Side-chain replacements in a minibinder against a DUF5666 domain-containing protein

A proline set among valine and leucine residues on an exposed strand marks the binding site of this target, a DUF5666 domain-containing protein. Every structure and binding verdict here comes from prediction, not measurement.

Target sequence: MASAPKAFYRAALPTALTAVYTVPAAGQAVITNIVATNSATTSASVTVRLGGVPLLANVGIAPHGVLTLDVRQVLNAGDKIEVQGNAAQALTHISGVEVS

Starting binder, 86 residues: SNRRLRLPLGQANLPTVEVEADSGEIRTAIFHRNLDGDLKATILTENSSEVVDVDPDAEVDDIVLEDSDGNTWTVLDASALPVDDQ

Co-folded model of the target and the binder:
């Protein structure tokens, strides 16, 4: 068994709910941190689903604001990370470890 | 004074606390505010989650979360939650 730090997502949030990571067939992942930044002049939205269920649902970030969350969420083989934002396109980092 | 949860839109560090069911089961709840201004909580274990509504007028000691199975969850240590002075 090996574990490695991993950036599961590092990009602007798409406006449609999008799968951005799927846990490999023989693996697991642990999501440990989410940071989203809103550099727009309007409020941003952040949705994150793990394994098909919502962790964050349409969570608001004020203009020029930042959202941070520390967690310990296990994903099993085949589980997905799905993300969605709005027109503000908040830049979002989802970090943790991938276990194989 | 009323000690309501302080969670303005865009709160950078989302409040998290332990919550307890009548059975004695303990889970974590993450409080957040959606873009429409609704107060929500995510009730989670290490590999499950459910988003539920939170009464925005409840004092932090009186918060009761209800999941989709009808279970109720109460905050174990409300002193850990940020509050508005009212």
């Amino acid at each position: 068994m090996a574990s490695a730090p991993k950036a599961f997502y590092r990009a602007a949030l798409p406006t449609a709910l999008t799968a951005v990571y799927t846990v490999p067939a023989a693996g697991q992942a642990v999501i440990t941190n989410i940071v989203a930044t809103n550099s727009a002049t309007t409020s941003a939205s952040v949705t994150v689903r793990l394994g098909g269920v919502p962790l964050l649902a349409n969570v608001g970030i004020a203009p020029h604001g930042v959202l941070t969350l520390d967690v310990r969420q296990v994903l099993n083989a085949g589980d997905k990370i799905e993300v969605q934002g709005n027109a503000a396109q908040a830049l979002t980092h989802i970090s943790g470890v991938e276990v194989s | 004074s009323n000690r309501r949860l302080r969670l303005p839109l865009g709160q950078a560090n989302l409040p998290t606390v332990e919550v307890e069911a009548d059975s004695g089961e303990i889970r974590t709840a993450i409080f957040h505010r959606n873009l429409d201004g609704d107060l929500k909580a995510t009730i989670l274990t290490e590999n499950s989650s459910e988003v539920v509504d939170v009464d925005p007028d409840a004092e932090v000691d009186d918060i009761v979360l209800e999941d989709s199975d009808g279970n109720t969850w109460t905050v174990l240590d409300a002193s850990a939650l940020p509050v508005d002075d009212q």

Each design makes replacements in the working design, the best binder so far.

Binder S49, on strand 4, hydrogen-bonds to the backbone of that proline, target P54. What follows from S to V at position 49? The design is predicted to bind far worse, and it cannot be placed reliably on the target. Valine probably gives up the hydrogen bond without reaching far enough to compensate.

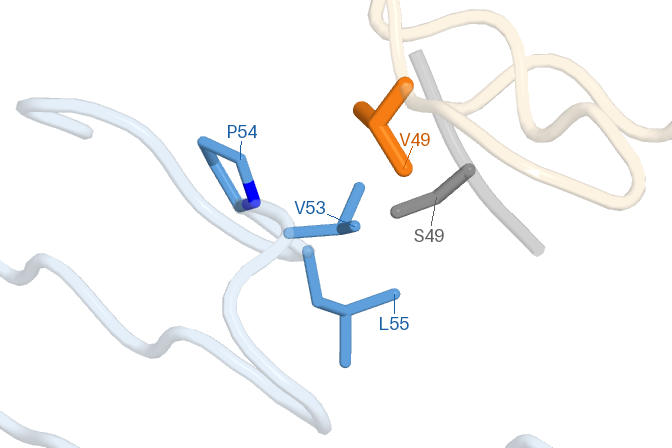
S to V at position 49, with the old side chain gray, the new one orange, and target V53, P54 and L55 blue. Only one of the repeated predictions is pictured each time, with dashes for its possible hydrogen bonds; a bond that most other predictions lack is treated as absent in the text.

The backbone of binder loop residue A12 bonds to target T68, while L44, on strand 3, grazes target L55 and Q73. How do A to E at position 12 and L to F at position 44 fare? The calculation disfavors them. E12 keeps only part of the bonding to T68, and F44 meets target V71. Either replacement could be responsible.

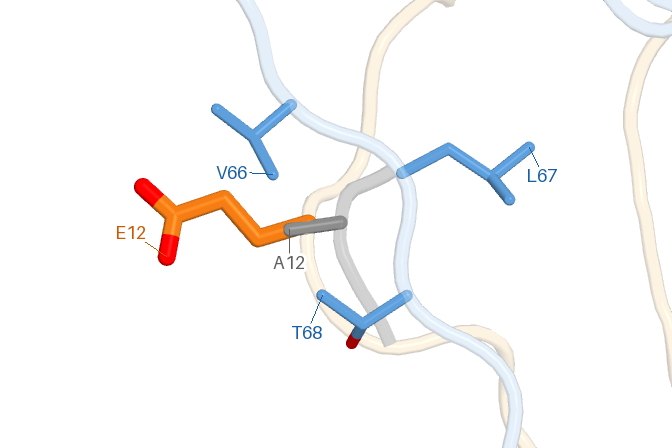
A to E at position 12, beside target V66, L67 and T68.

What about R to I at position 33, where strand 2 pairs with the backbone of target G60, plus S to Y at position 49, the partner of target P54? Predicted binding is far worse. No reliable arrangement emerges, so contacts cannot explain the loss.

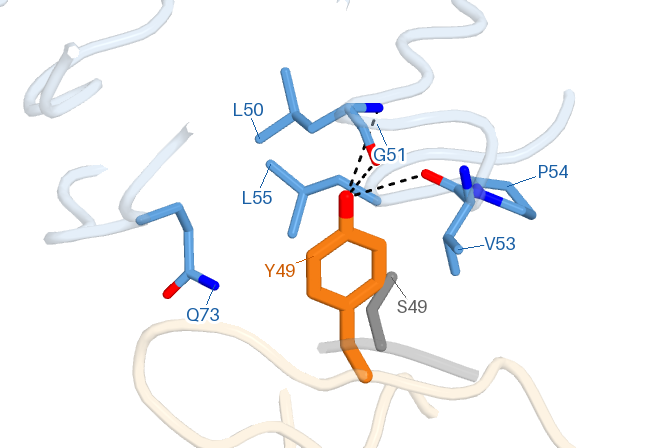
S to Y at position 49, near target L50, V53, P54, L55 and Q73.

Does S to Q at position 48 matter, where strand 4 just brushes target Q73? Predicted binding is about the same. Glutamine also makes only glancing contact, suggesting a peripheral position, and the starting binder remains the working design.

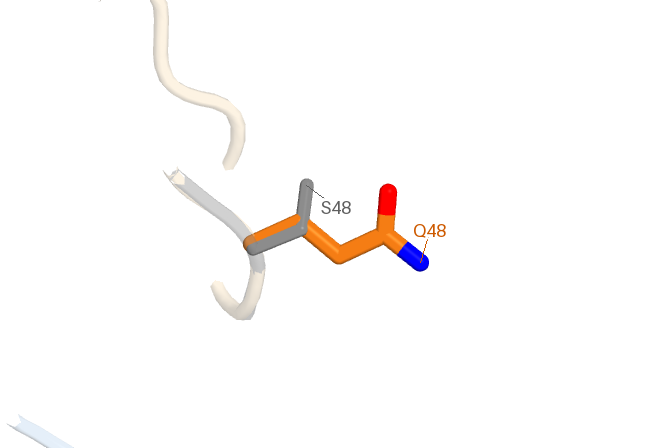
S to Q at position 48, with no target residue close enough to draw.

Binder loop residues Q11 and N13 lightly touch target V66 and T68, respectively. What comes of Q to K at position 11 with N to A at position 13? The design is predicted to bind better, and both replacements are carried forward. K11 rests against target A62, A13 still skims T68, and binder A12 switches its backbone pairing from target T68 to V66. The loop may sit more snugly, though neither replacement can be credited alone.

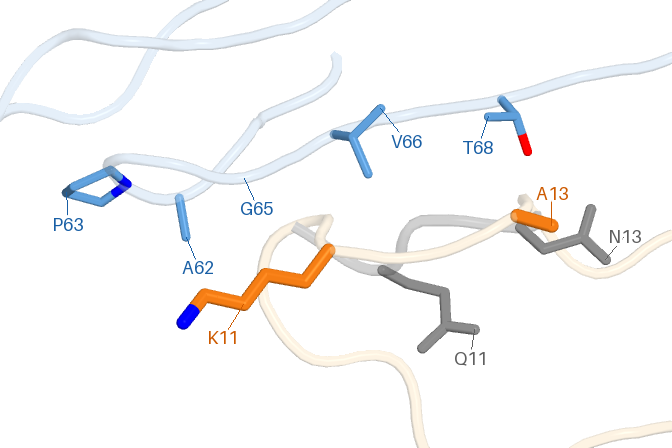
Q to K at position 11 and N to A at position 13, with target A62, V66 and T68.

S49 and V51, on binder strand 4, both contact target P54. How does the calculation treat S to I at position 49 with V to W at position 51? It disfavors the pair. I49 lies against target L50 and V53, and W51 against target A57. This packing may not repay the loss of the serine's hydrogen bond and of another from binder E46 to target Q73.

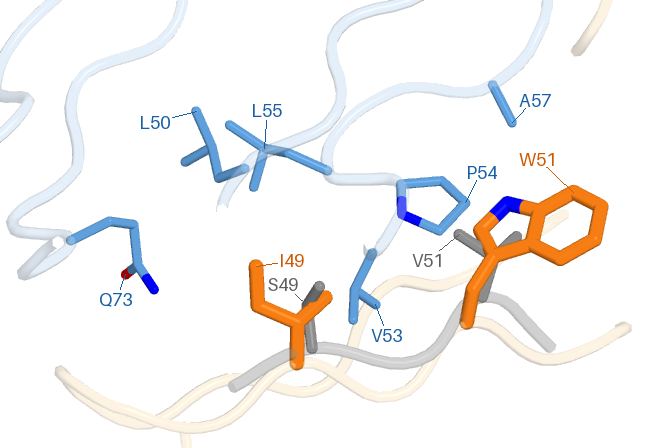
S to I at position 49 and V to W at position 51, with target L50, V53, P54 and A57.

On strand 3, the backbone of binder T45 bonds to target Q73. What does T to S at position 45 do? It leaves predicted binding essentially level and is not kept. S45 has no lasting contact, and binder E46 also loses its bond to Q73, so these bonds seem dispensable.

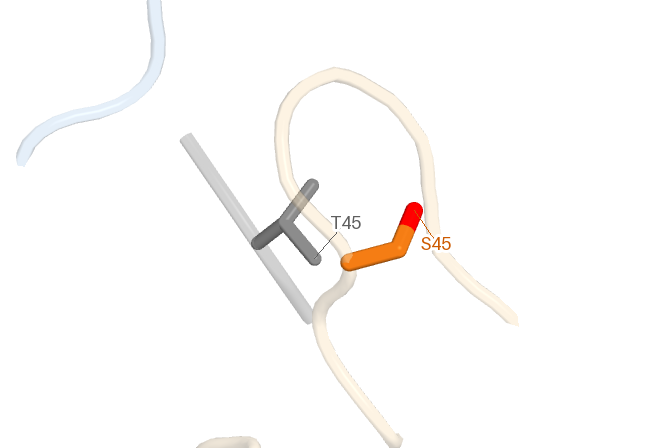
T to S at position 45, with no target residue near enough to show.

Binder E50, on strand 4, hardly reaches target P54. What is the effect of E to W at position 50? The design is predicted to bind worse. Tryptophan finds no stable partner, and binder T45 and E46 lose their backbone bonds to target Q73 and V74. Its bulk may unsettle the neighboring turn while adding nothing.

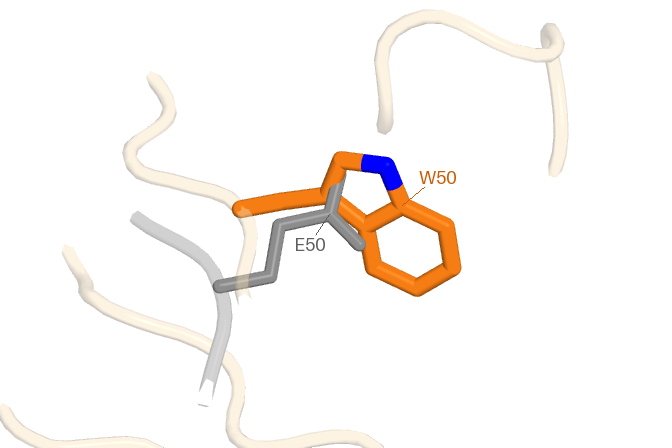
E to W at position 50, with no target residue within drawing range.

What happens with E to D at position 25, a strand 2 site without persistent target contact, and S to A at position 49, which bonds to target P54? The calculation disfavors this design. D25 stays uninvolved, and A49 only grazes target V53 and P54. The missing hydroxyl is the likelier cause, though it is not tested alone.

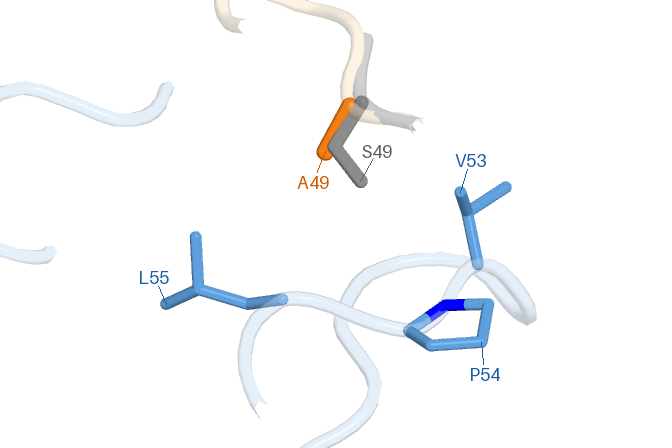
S to A at position 49, beside target V53, P54 and L55.

Binder H32, on strand 2, leans on target V59, and T45 bonds to target Q73. How does H to Y at position 32 fare alongside T to S at position 45? The pair is favored by the calculation and joins the working design. Y32 spans target L56 and V59 and hydrogen-bonds to the backbone of target A57. S45 merely brushes Q73, and binder E46 loses its bonds to target Q73 and V74. Since S45 alone is neutral, the gain probably comes from tyrosine, whose ring covers nonpolar surface while its hydroxyl reaches the backbone.

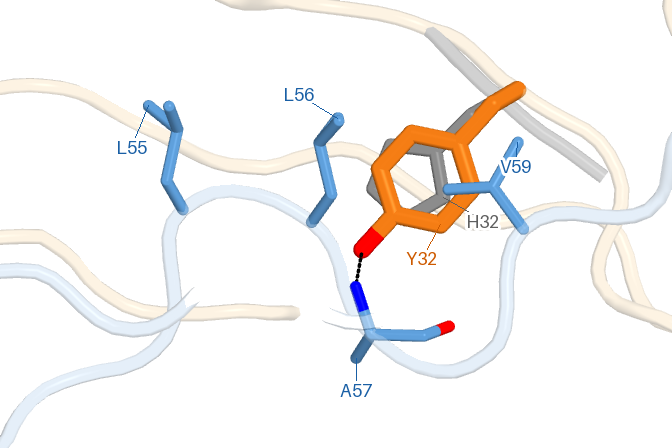
H to Y at position 32, with target L55, L56, A57 and V59.

Binder L44 now rests on target Q73, and S49 still bonds to target P54. What of L to P at position 44 with S to Y at position 49? The design is predicted to bind far worse. P44 still meets Q73, and Y49 bonds to it while contacting target L50, V53, P54 and L55, but binder L9 and K11 lose contacts. Proline may distort strand 3, although tyrosine, present in an earlier large loss, is also suspect.

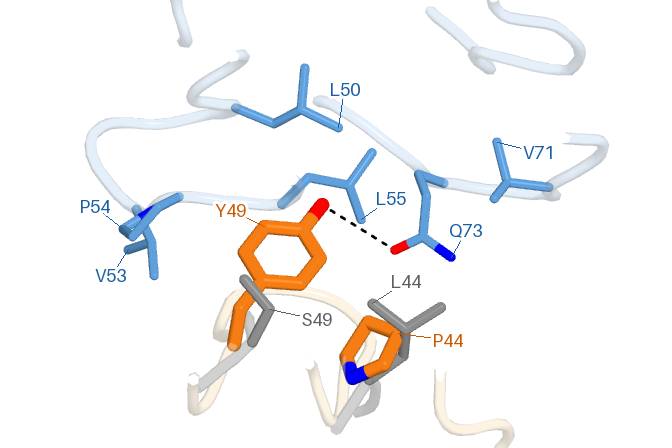
L to P at position 44 and S to Y at position 49, with target L50, V53, L55 and Q73.

Binder A12 pairs with the backbone of target V66, while T42, on strand 3, touches target L55 and bonds to its backbone. Where do A to R at position 12 and T to L at position 42 lead? The calculation strongly disfavors them. L42 keeps the packing but lacks a hydroxyl for the bond, and binder positions 11, 12 and 14 lose their backbone pairing. Both losses plausibly contribute.

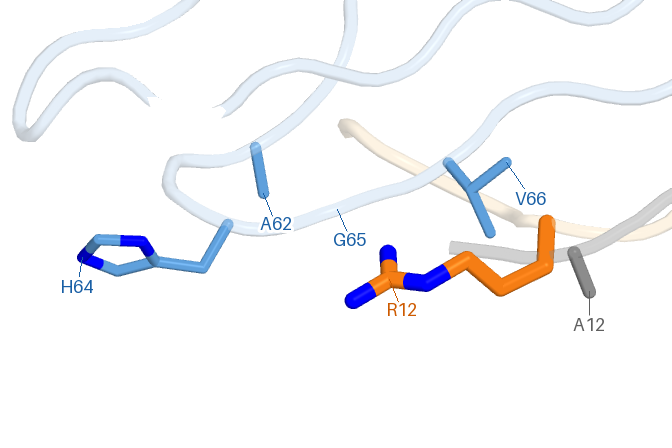
A to R at position 12, near target A62, H64, G65 and V66.

On strand 2, binder I30 sits against target L69. What does I to H at position 30 bring? Predicted binding is much worse. H30 still touches L69, but binder Y32 parts from target L56, and binder L44 from target Q73. A flat, polar ring probably fits this hydrophobic spot poorly.

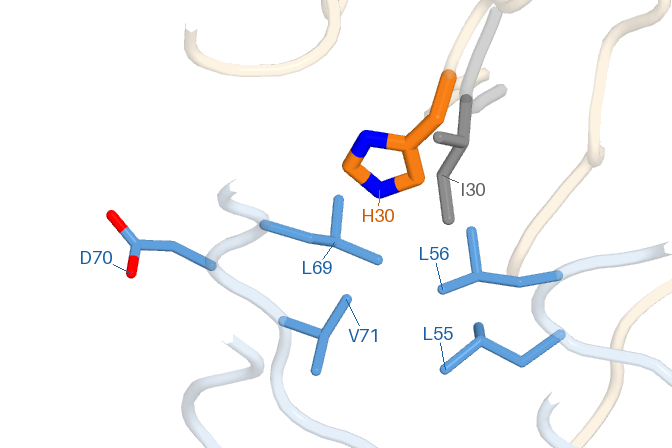
I to H at position 30, among target L55, L56, L69 and V71.

How about A to R at position 12, the backbone partner of target V66, with V to W at position 51, which covers target P54 and A57? This design is predicted to bind far worse. W51 retains both contacts, but R12 loses its pairing, and binder G10 and K11 lose contacts at target G60 and A62. Arginine may crowd the loop, though each replacement appears only in disfavored pairs.

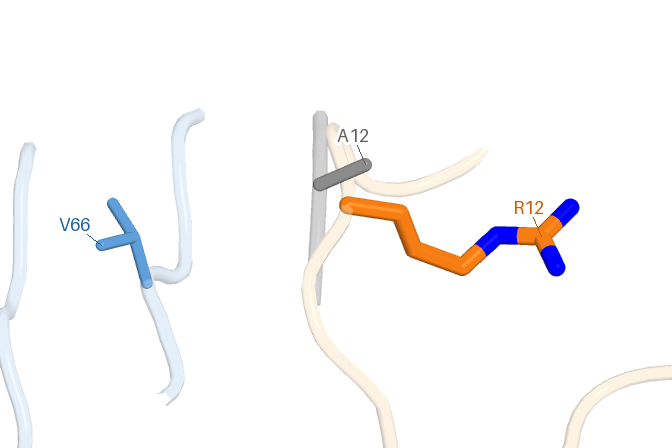
A to R at position 12, beside target V66.

Binder loop residue L14 nestles against target L67 and L69 and pairs with the backbone of target T68. What results from L to Q at position 14? The calculation disfavors it. Q14 holds L67 and the backbone bond but loses L69, and binder G10 and K11 let go of target A62. A polar amide is probably a poor cover for these leucines.

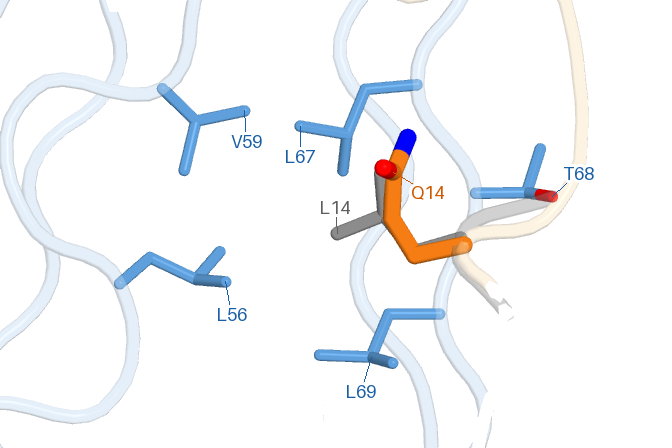
L to Q at position 14, with target L67, T68 and L69.

What does S to W at position 49 do, in place of the serine bonded to target P54? The design is predicted to bind better and becomes the working design. W49 hydrogen-bonds to the backbone of target L50 and V53 and lies against target L50, V53, L55, Q73 and L75. Binder E46 regains its pairing with target V74, while binder K11 loses its pairing with target V66. Unlike the other replacements here, tryptophan appears to combine broad hydrophobic contact with bonding to the target backbone.

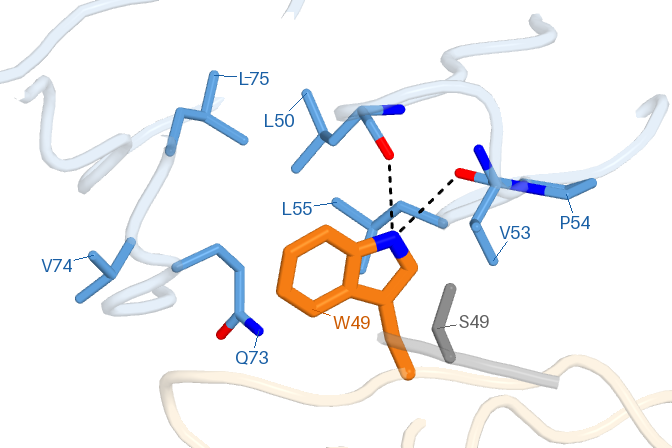
S to W at position 49, among target L50, V53, L55, Q73 and L75.

That design is the best overall, carrying K11, A13, Y32, S45 and W49. It is predicted to bind far better than the start, with a confidently modelled interface.

Final sequence: SNRRLRLPLGKAALPTVEVEADSGEIRTAIFYRNLDGDLKATILSENSWEVVDVDPDAEVDDIVLEDSDGNTWTVLDASALPVDDQ

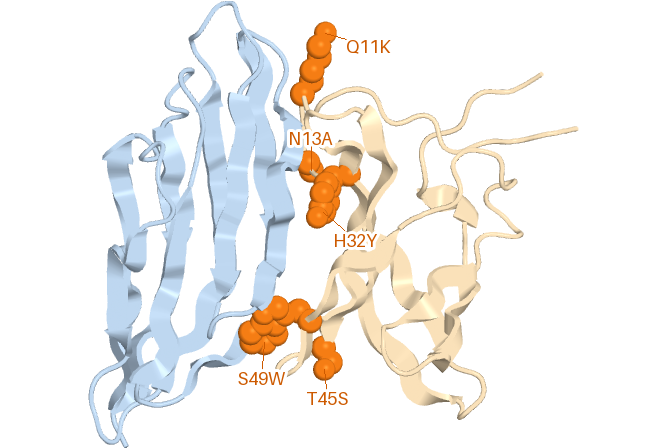
The final complex, with the target pale blue, the binder pale orange, and side chains that differ from the start as orange spheres.

The predictions favor a binder that pairs with exposed target backbone at N58, G60, A62, V66, T68 and V74 while covering the nonpolar side chains nearby. Binder positions 32 and 49 do best with tyrosine and tryptophan, respectively, which both pack and bond to backbone, as threonine does at 42. Positions 14 and 30 want aliphatic side chains against target L69. The binder loop is favored with lysine at 11 and alanines at 12 and 13, while 45 and 48 tolerate the polar replacements tried.

The calculation argues against polar residues at 14 and 30, tryptophan at 50, and replacements at 49 that abandon bonding to the target backbone. Long charged residues at 12, leucine at 42, proline at 44 and tryptophan at 51 also look unfavorable, though that evidence comes only from paired replacements.